# Redesigning a minibinder against the LeuA allosteric domain

The target was a Gordonia protein containing the allosteric (dimerisation) domain of 2-isopropylmalate synthase LeuA.

Target sequence: MRSIQIHPTSLTPYGHGVRRLPTWFPPEAATMTTASFNNTYAPTGAISLDDLRIEPSAADMVRCTANVTVAARTVSLEATAAGTIGAMTSMLYDIGAGVEIMSFYQQTEGAEIITYLLCDRDGDRCWSYGRGRTGDESAVNALISGANQLAKN

Starting binder sequence: MSSNSAHLDFLLKIIRKWAEKSKKGEMSDEDVEEFAEELEEVLDEFNLELVYFDVSKRGVEIIFRRKR

This is the structural model for those sequences.
Amino acid sequence: MRSIQIHPTSLTPYGHGVRRLPTWFPPEAATMTTASFNNTYAPTGAISLDDLRIEPSAADMVRCTANVTVAARTVSLEATAAGTIGAMTSMLYDIGAGVEIMSFYQQTEGAEIITYLLCDRDGDRCWSYGRGRTGDESAVNALISGANQLAKN
Amino acid sequence: MSSNSAHLDFLLKIIRKWAEKSKKGEMSDEDVEEFAEELEEVLDEFNLELVYFDVSKRGVEIIFRRKR
Repeated sequence: MRSIQIHPTSLTPYGHGVRRLPTWFPPEAATMTTASFNNTYAPTGAISLDDLRIEPSAADMVRCTANVTVAARTVSLEATAAGTIGAMTSMLYDIGAGVEIMSFYQQTEGAEIITYLLCDRDGDRCWSYGRGRTGDESAVNALISGANQLAKN
Repeated sequence: MSSNSAHLDFLLKIIRKWAEKSKKGEMSDEDVEEFAEELEEVLDEFNLELVYFDVSKRGVEIIFRRKR
């Protein structure tokens, strides 16, 4: 039995991944198991997104509304911004979990899009990742993961 | 009117503008330079500095930092 792949390398992915990490991502991440990778860079946390609605608004803006659960309490949030990421970031700031994005990488893997972020809050940094069927979905998931990592320290 | 990652939405608009050429591998040196200038213009507006970028068929990578 042999696994087959497009451009196989010396990388050590578990499962069927052949993705490359962005150059600014920690090099030790390349050798992690899938479980360790997800627990480190895409942890669940106090913040989860239950629903996200995106509607066009005036002047090339979008209006986003979301139901977000924070520590078992669900709040309804709304923001208008130039796009989905700005709106979600604004909502996270409203609940005290805002982060700044310092680096960004997005790629397609099969039917999914993967986003990697370097997040910053008050000088504390973390790397995060998210998956989704659209670029916005994957970026939002990565952003929430980063917020969860940084919201407490 | 916060700048809560509004820079990322503007950067994504630039990325989407160039996405077709990038995915096809058809970005000329002039295209890449224009792409970089557009990124820098947005980042400067938000007091950020472009440190590194790469645009290829595999995806788009952007590293920036706050100016100090």

All structures and outcomes here came from computational prediction, and none was measured in a laboratory.

## Round 1: L12Y/I15R

Under L12Y/I15R, predicted affinity fell. In the binder's first helix, L12 had rested against the target's I85 and F104, and I15 against F104. The variant could not be placed reliably on the target. A larger ring or a new charge may have suited this hydrophobic patch poorly, and the starting design remained the parent sequence.

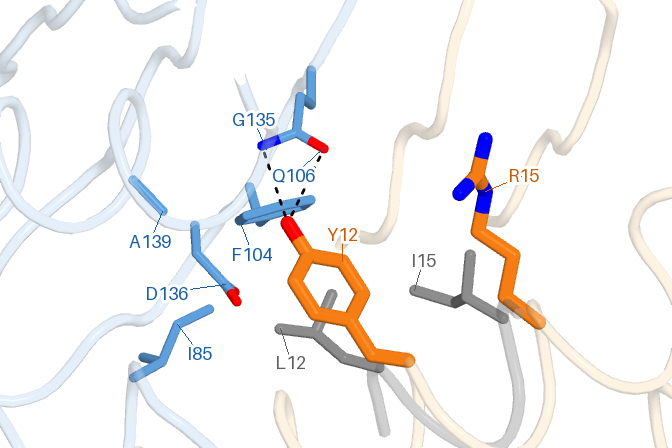
L12Y/I15R near target I85, F104 and Q106, with old side chains in gray, new ones in orange and target residues in blue. In every panel, a dashed line is a polar contact in that particular model; only those that persist from model to model count as bonds in the text.

## Round 2: N4S/F64W

The N4S/F64W mutations boosted predicted affinity. On the binder's second strand, F64 had touched target I101 and M102. Tryptophan extended that coverage to S103 and F104, and hydrogen-bonded to the I101 backbone. In the binder's N-terminal loop, S4 hydrogen-bonded to target Y93, which N4 had only grazed. Either change could have helped, and both were carried forward.

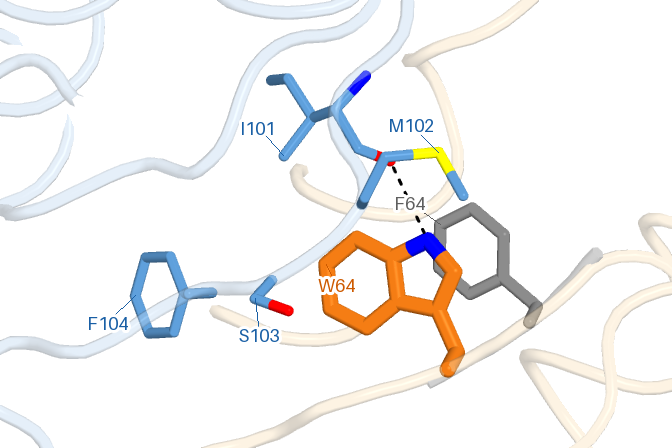
F64W beside target I101, M102, S103 and F104.

## Round 3: D9N/E33L

Relative to the parent sequence, D9N/E33L made a poorer predicted binder. Binder D9, in the first helix, had hydrogen-bonded to the target backbone from G83 to G86, at the start of a helix. Asparagine kept the bonds to I85 and G86 only. A carboxylate suits the exposed backbone NH groups of a helix N-terminus, so neutralizing it was the likelier cause. Position 33, in the binder's second helix, made no lasting contact with either residue. Both mutations were dropped.

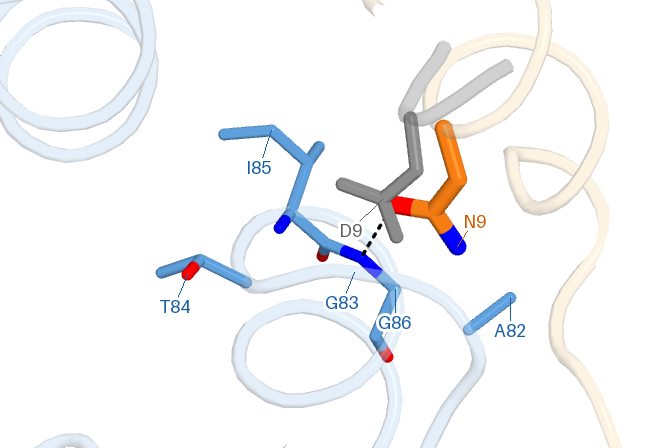
D9N beside target A82 through G86.

## Round 4: F53Y/E61S

F53Y/E61S seemed not to matter for predicted binding. On the binder's second strand, S61 kept contact with target W24 and Y105 but gave up the glutamate's contacts with P22 and T23. On the first strand, Y53 lost the phenylalanine's contact with target I4. These contacts appeared dispensable, and the parent sequence stayed.

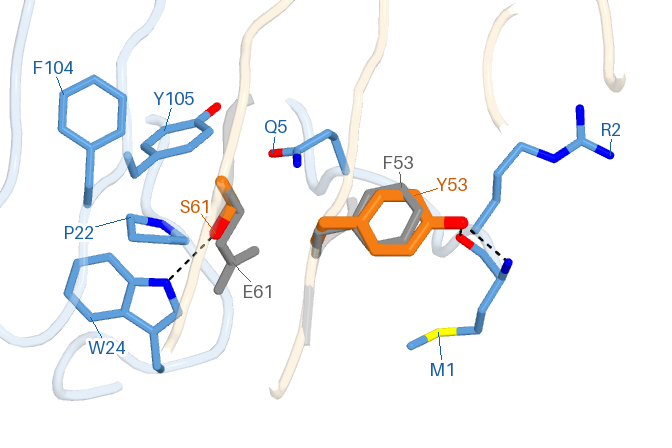
E61S and F53Y with target Q5, P22, W24 and Y105.

## Round 5: L48Y/S56D

According to the prediction, the L48Y/S56D variant bound far better than the parent sequence. L48, on the binder's first strand, had made no lasting contact. Tyrosine reached target E100 and M102, lying against both and hydrogen-bonding to E100. A ring with a polar tip suits such a mixed surface. Binder position 56 stayed clear of the target, so Y48 was the likelier source of the gain. Both mutations were kept.

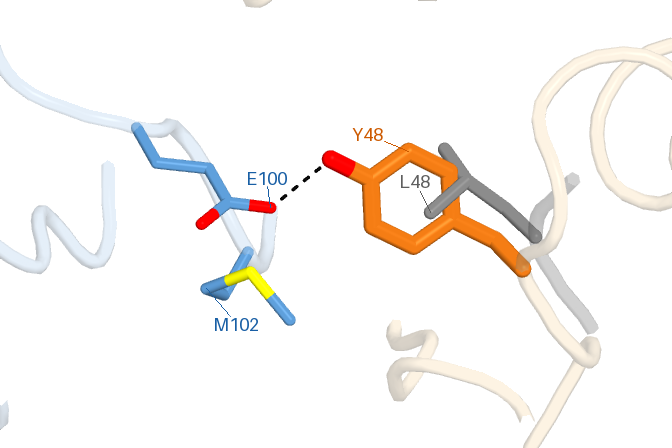
L48Y beside target E100 and M102.

## Round 6: S4N/Y48F

The S4N/Y48F variant was predicted to bind worse. Without the hydroxyl, binder F48 lost the hydrogen bond to target E100 and only brushed E100 and M102. Binder N4 touched target T89 and S90 as well as Y93. The weakened contact at position 48 was a plausible cause, though it was not tested alone. The parent sequence was retained.

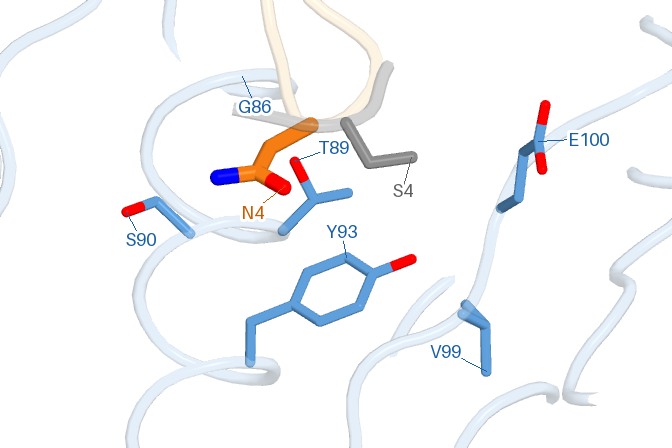
S4N near target T89, S90 and Y93.

## Round 7: S5I/Y48R/E61L/I62T

Under S5I/Y48R/E61L/I62T, predicted affinity dropped sharply, and no dependable binding arrangement emerged. In the parent sequence, S5 had met target T89 and I101, Y48 had engaged E100 and M102, E61 had hydrogen-bonded to T23, and I62 had paired backbones with F104 while touching its side chain. With so much of the interface changed, no single mutation could be blamed. All were discarded.

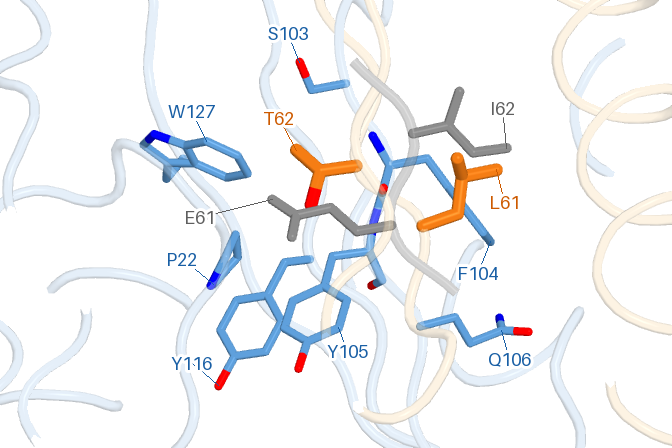
E61L and I62T, laid onto the earlier design's pose, near target P22, F104 and Y105.

## Round 8: R66K

The R66K mutation compromised predicted affinity. On the binder's second strand, R66 had formed salt bridges with target E100 and D120 and lain against M102, despite the nearby positive charge of target R125. Lysine kept only the E100 bridge, and binder Y48 also fitted less closely against E100. Charge alone was apparently insufficient, perhaps because arginine's broad guanidinium group can span both carboxylates. R66 stayed.

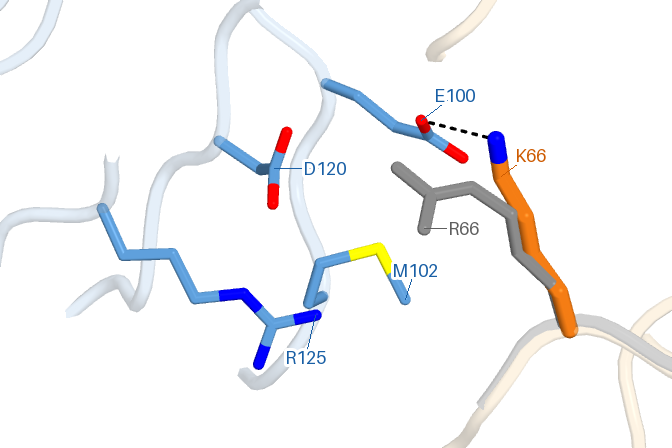
R66K among target E100, M102, D120 and R125.

## Round 9: S4T/G59L

Relative to the parent sequence, S4T/G59L gave weaker predicted binding, and the binder shifted on the target. Binder T4 left target Y93 for E100, I101 and M102. On the second strand, L59 pressed against target Y105 and Q107, where glycine had made little contact. Meanwhile binder Y48 lost target E100, and binder I15 lost target F104. The new contacts seemingly failed to repay those losses, and neither mutation was kept.

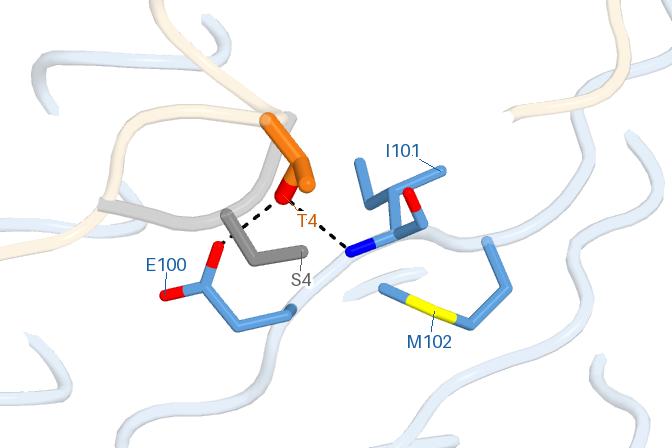
S4T near target E100, I101 and M102, with the old binder laid onto the new pose.

## Round 10: S5T/L8I/E61K/I62V

S5T/L8I/E61K/I62V seemed to hurt predicted binding. In the binder, I8 and V62 both lost side-chain contact with target F104, although V62 kept the backbone pairing. T5 traded target I101 for Y93, and K61 kept only target Y105. Binder D9 also lost its hold on target I85. Thinner coverage of the hydrophobic patch may have contributed, and the parent sequence was unchanged.

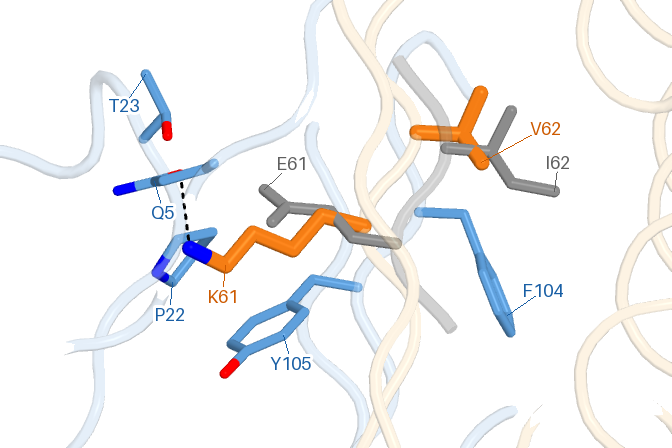
E61K and I62V near target P22, T23, F104 and Y105.

## Round 11: S5G

According to the prediction, the S5G variant bound better than the parent sequence. In the binder's N-terminal loop, serine had touched target T89 and hydrogen-bonded to the I101 backbone, whereas glycine only skimmed I85, G86 and T89. The contacts did not explain the gain. Glycine may have relieved crowding or allowed a more favorable backbone conformation. It was carried forward.

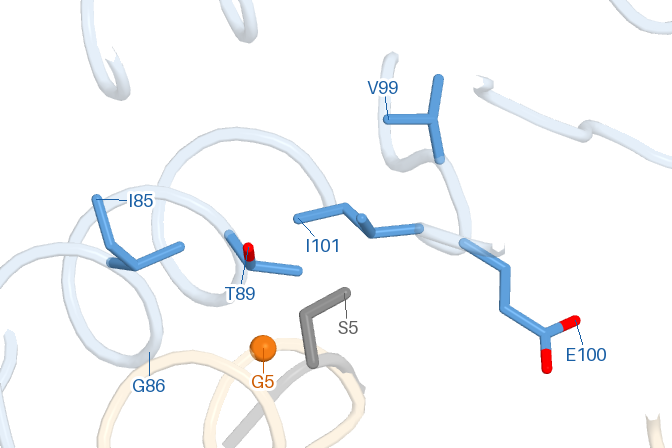
S5G near target I85, G86, T89 and I101.

## Round 12: L8H/Y52Q

The L8H/Y52Q variant was predicted to bind far worse. Binder H8 touched the same target residues as leucine had (I85, I101 and F104), but it placed a polar ring among hydrophobic side chains, probably at a desolvation cost. Position 52, on the binder's first strand, made only marginal contact before and after. Binder Y48, W64 and R66 all lost interactions with target M102. Both mutations were rejected.

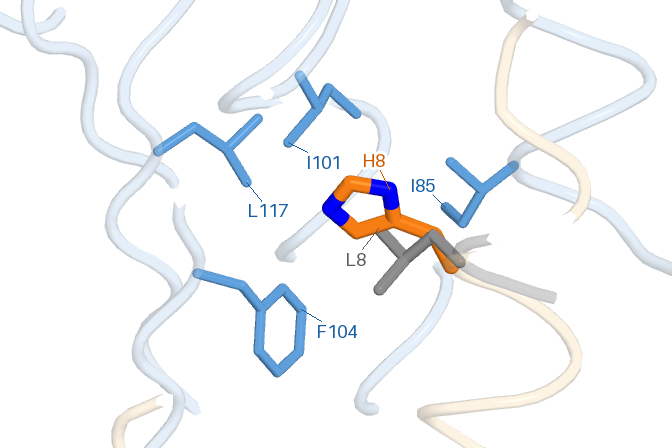
L8H among target I85, I101, F104 and L117.

## Round 13: S4P/H7Y/L12M/K13R

Under S4P/H7Y/L12M/K13R, predicted affinity rose. Binder P4 lay against target T89 as well as Y93. In the first helix, Y7 preserved histidine's hydrogen bond to the target I101 backbone, and the flexible M12 reached target I85 in addition to F104. R13 hydrogen-bonded to the backbone of target D60 and A82, which lysine had scarcely reached. Binder L8 lost contact with target F104, however. The gain could not be assigned to any one mutation, and all entered the parent sequence.

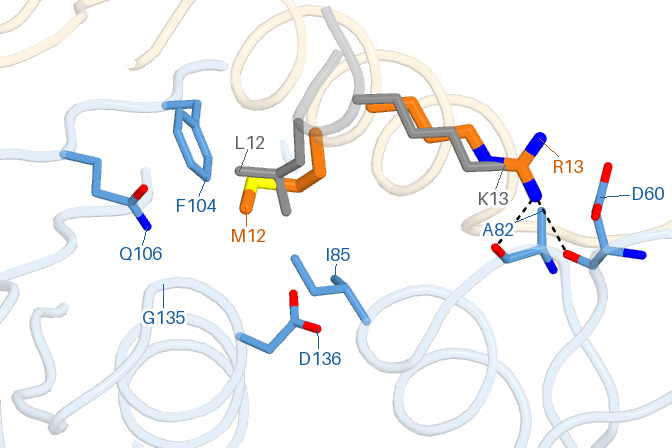
L12M and K13R near target D60, A82, I85 and F104.

## Round 14: Y7H/I15Y/Y48F/E61R

The Y7H/I15Y/Y48F/E61R mutations left predicted affinity about the same. Binder H7 kept the bond to target I101, Y15 lost target F104, and R61 retained only target Y105. Binder F48 lacked the hydrogen bond but, unlike in round 6, stayed against target E100 and M102, suggesting that a well-seated ring could suffice. Binder L8 regained target F104, possibly offsetting the losses. The parent sequence stayed.

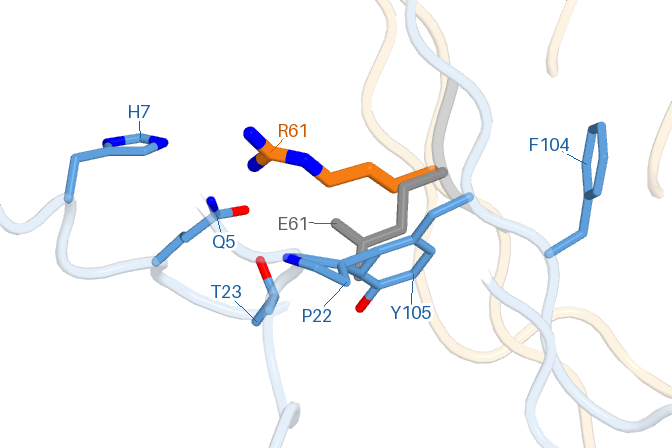
E61R near target P22, T23 and Y105.

## Round 15: P4S/Y48L

Relative to the parent sequence, P4S/Y48L made a far poorer predicted binder. Binder L48 made no lasting contact where tyrosine had engaged target E100 and M102, and binder S4 left target T89 and Y93 for E100. Binder W64 also lost its backbone pairing with target M102. The result mirrored round 5 and supported a ring at position 48, though losing the proline may have contributed. Neither mutation was kept.

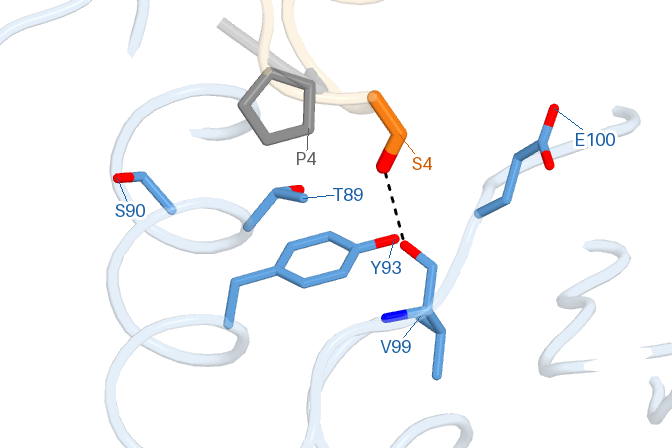
P4S near target T89, Y93 and E100.

## Round 16: E61T/W64S

E61T/W64S seemed to hurt predicted binding severely, and the binder shifted. Binder S64 made only backbone hydrogen bonds, to target S103 and F104, where tryptophan had covered I101 through F104. Binder T61 exchanged target P22 and T23 for R20 and Q107, and binder Y48 came away from target E100 and M102. Because variants with serine or arginine at position 61 had held level, losing the tryptophan was the likelier cause. The variant was discarded.

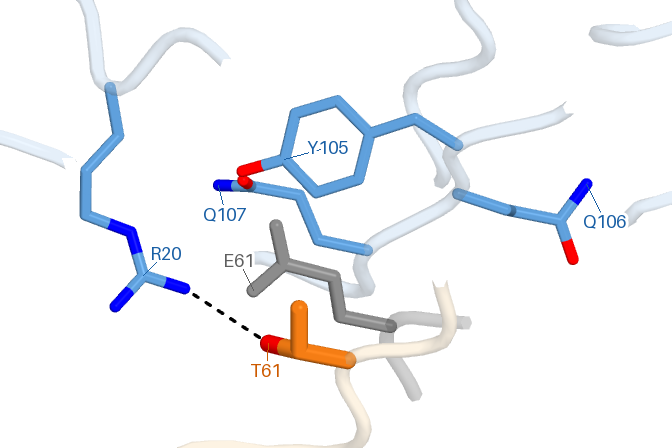
E61T near target R20, Y105 and Q107, with the old binder laid onto the new pose.

## What the predictions favored against this target

The best design overall came from round 13 and carried N4P/S5G/H7Y/L12M/K13R/L48Y/S56D/F64W. Its interface was modelled with confidence, and it was predicted to bind far better than the starting design.

Final binder sequence: MSSPGAYLDFLMRIIRKWAEKSKKGEMSDEDVEEFAEELEEVLDEFNYELVYFDVDKRGVEIIWRRKR

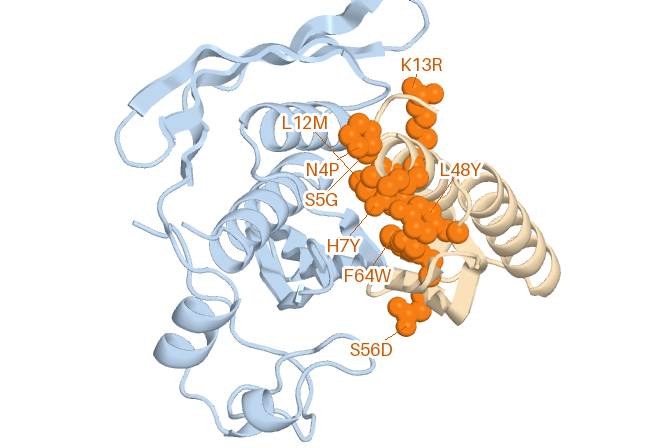
The final complex, with the target in pale blue, the binder in pale orange and the side chains that differ from the start as orange spheres.

The predictions favored a binder strand that paired with the target backbone from M102 to T108, with a large aromatic side chain at binder position 64. Around target E100 and M102, they favored a ring at binder position 48, preferably tyrosine, and arginine over lysine at 66, where it also reached target D120.

The target's hydrophobic patch of I85, I101 and F104 appeared to want nonpolar partners, supplied by binder L8, M12 and I15. Binder D9 suited the backbone at the start of the target helix, binder R13 bonded to the backbone of target D60 and A82, and binder R16 paired with target D136. In the binder's N-terminal loop, glycine was favored at 5, and P4 fitted against target T89 and Y93. Binder position 61 appeared more tolerant.

The predictions argued against placing polar or charged groups in the hydrophobic patch, neutralizing binder D9, removing the rings at binder positions 48 and 64, or gaining peripheral contacts while displacing these central ones. Only the preferences at positions 5 and 66 rested on single mutations, and the others were inferred from combined changes and modelled contacts.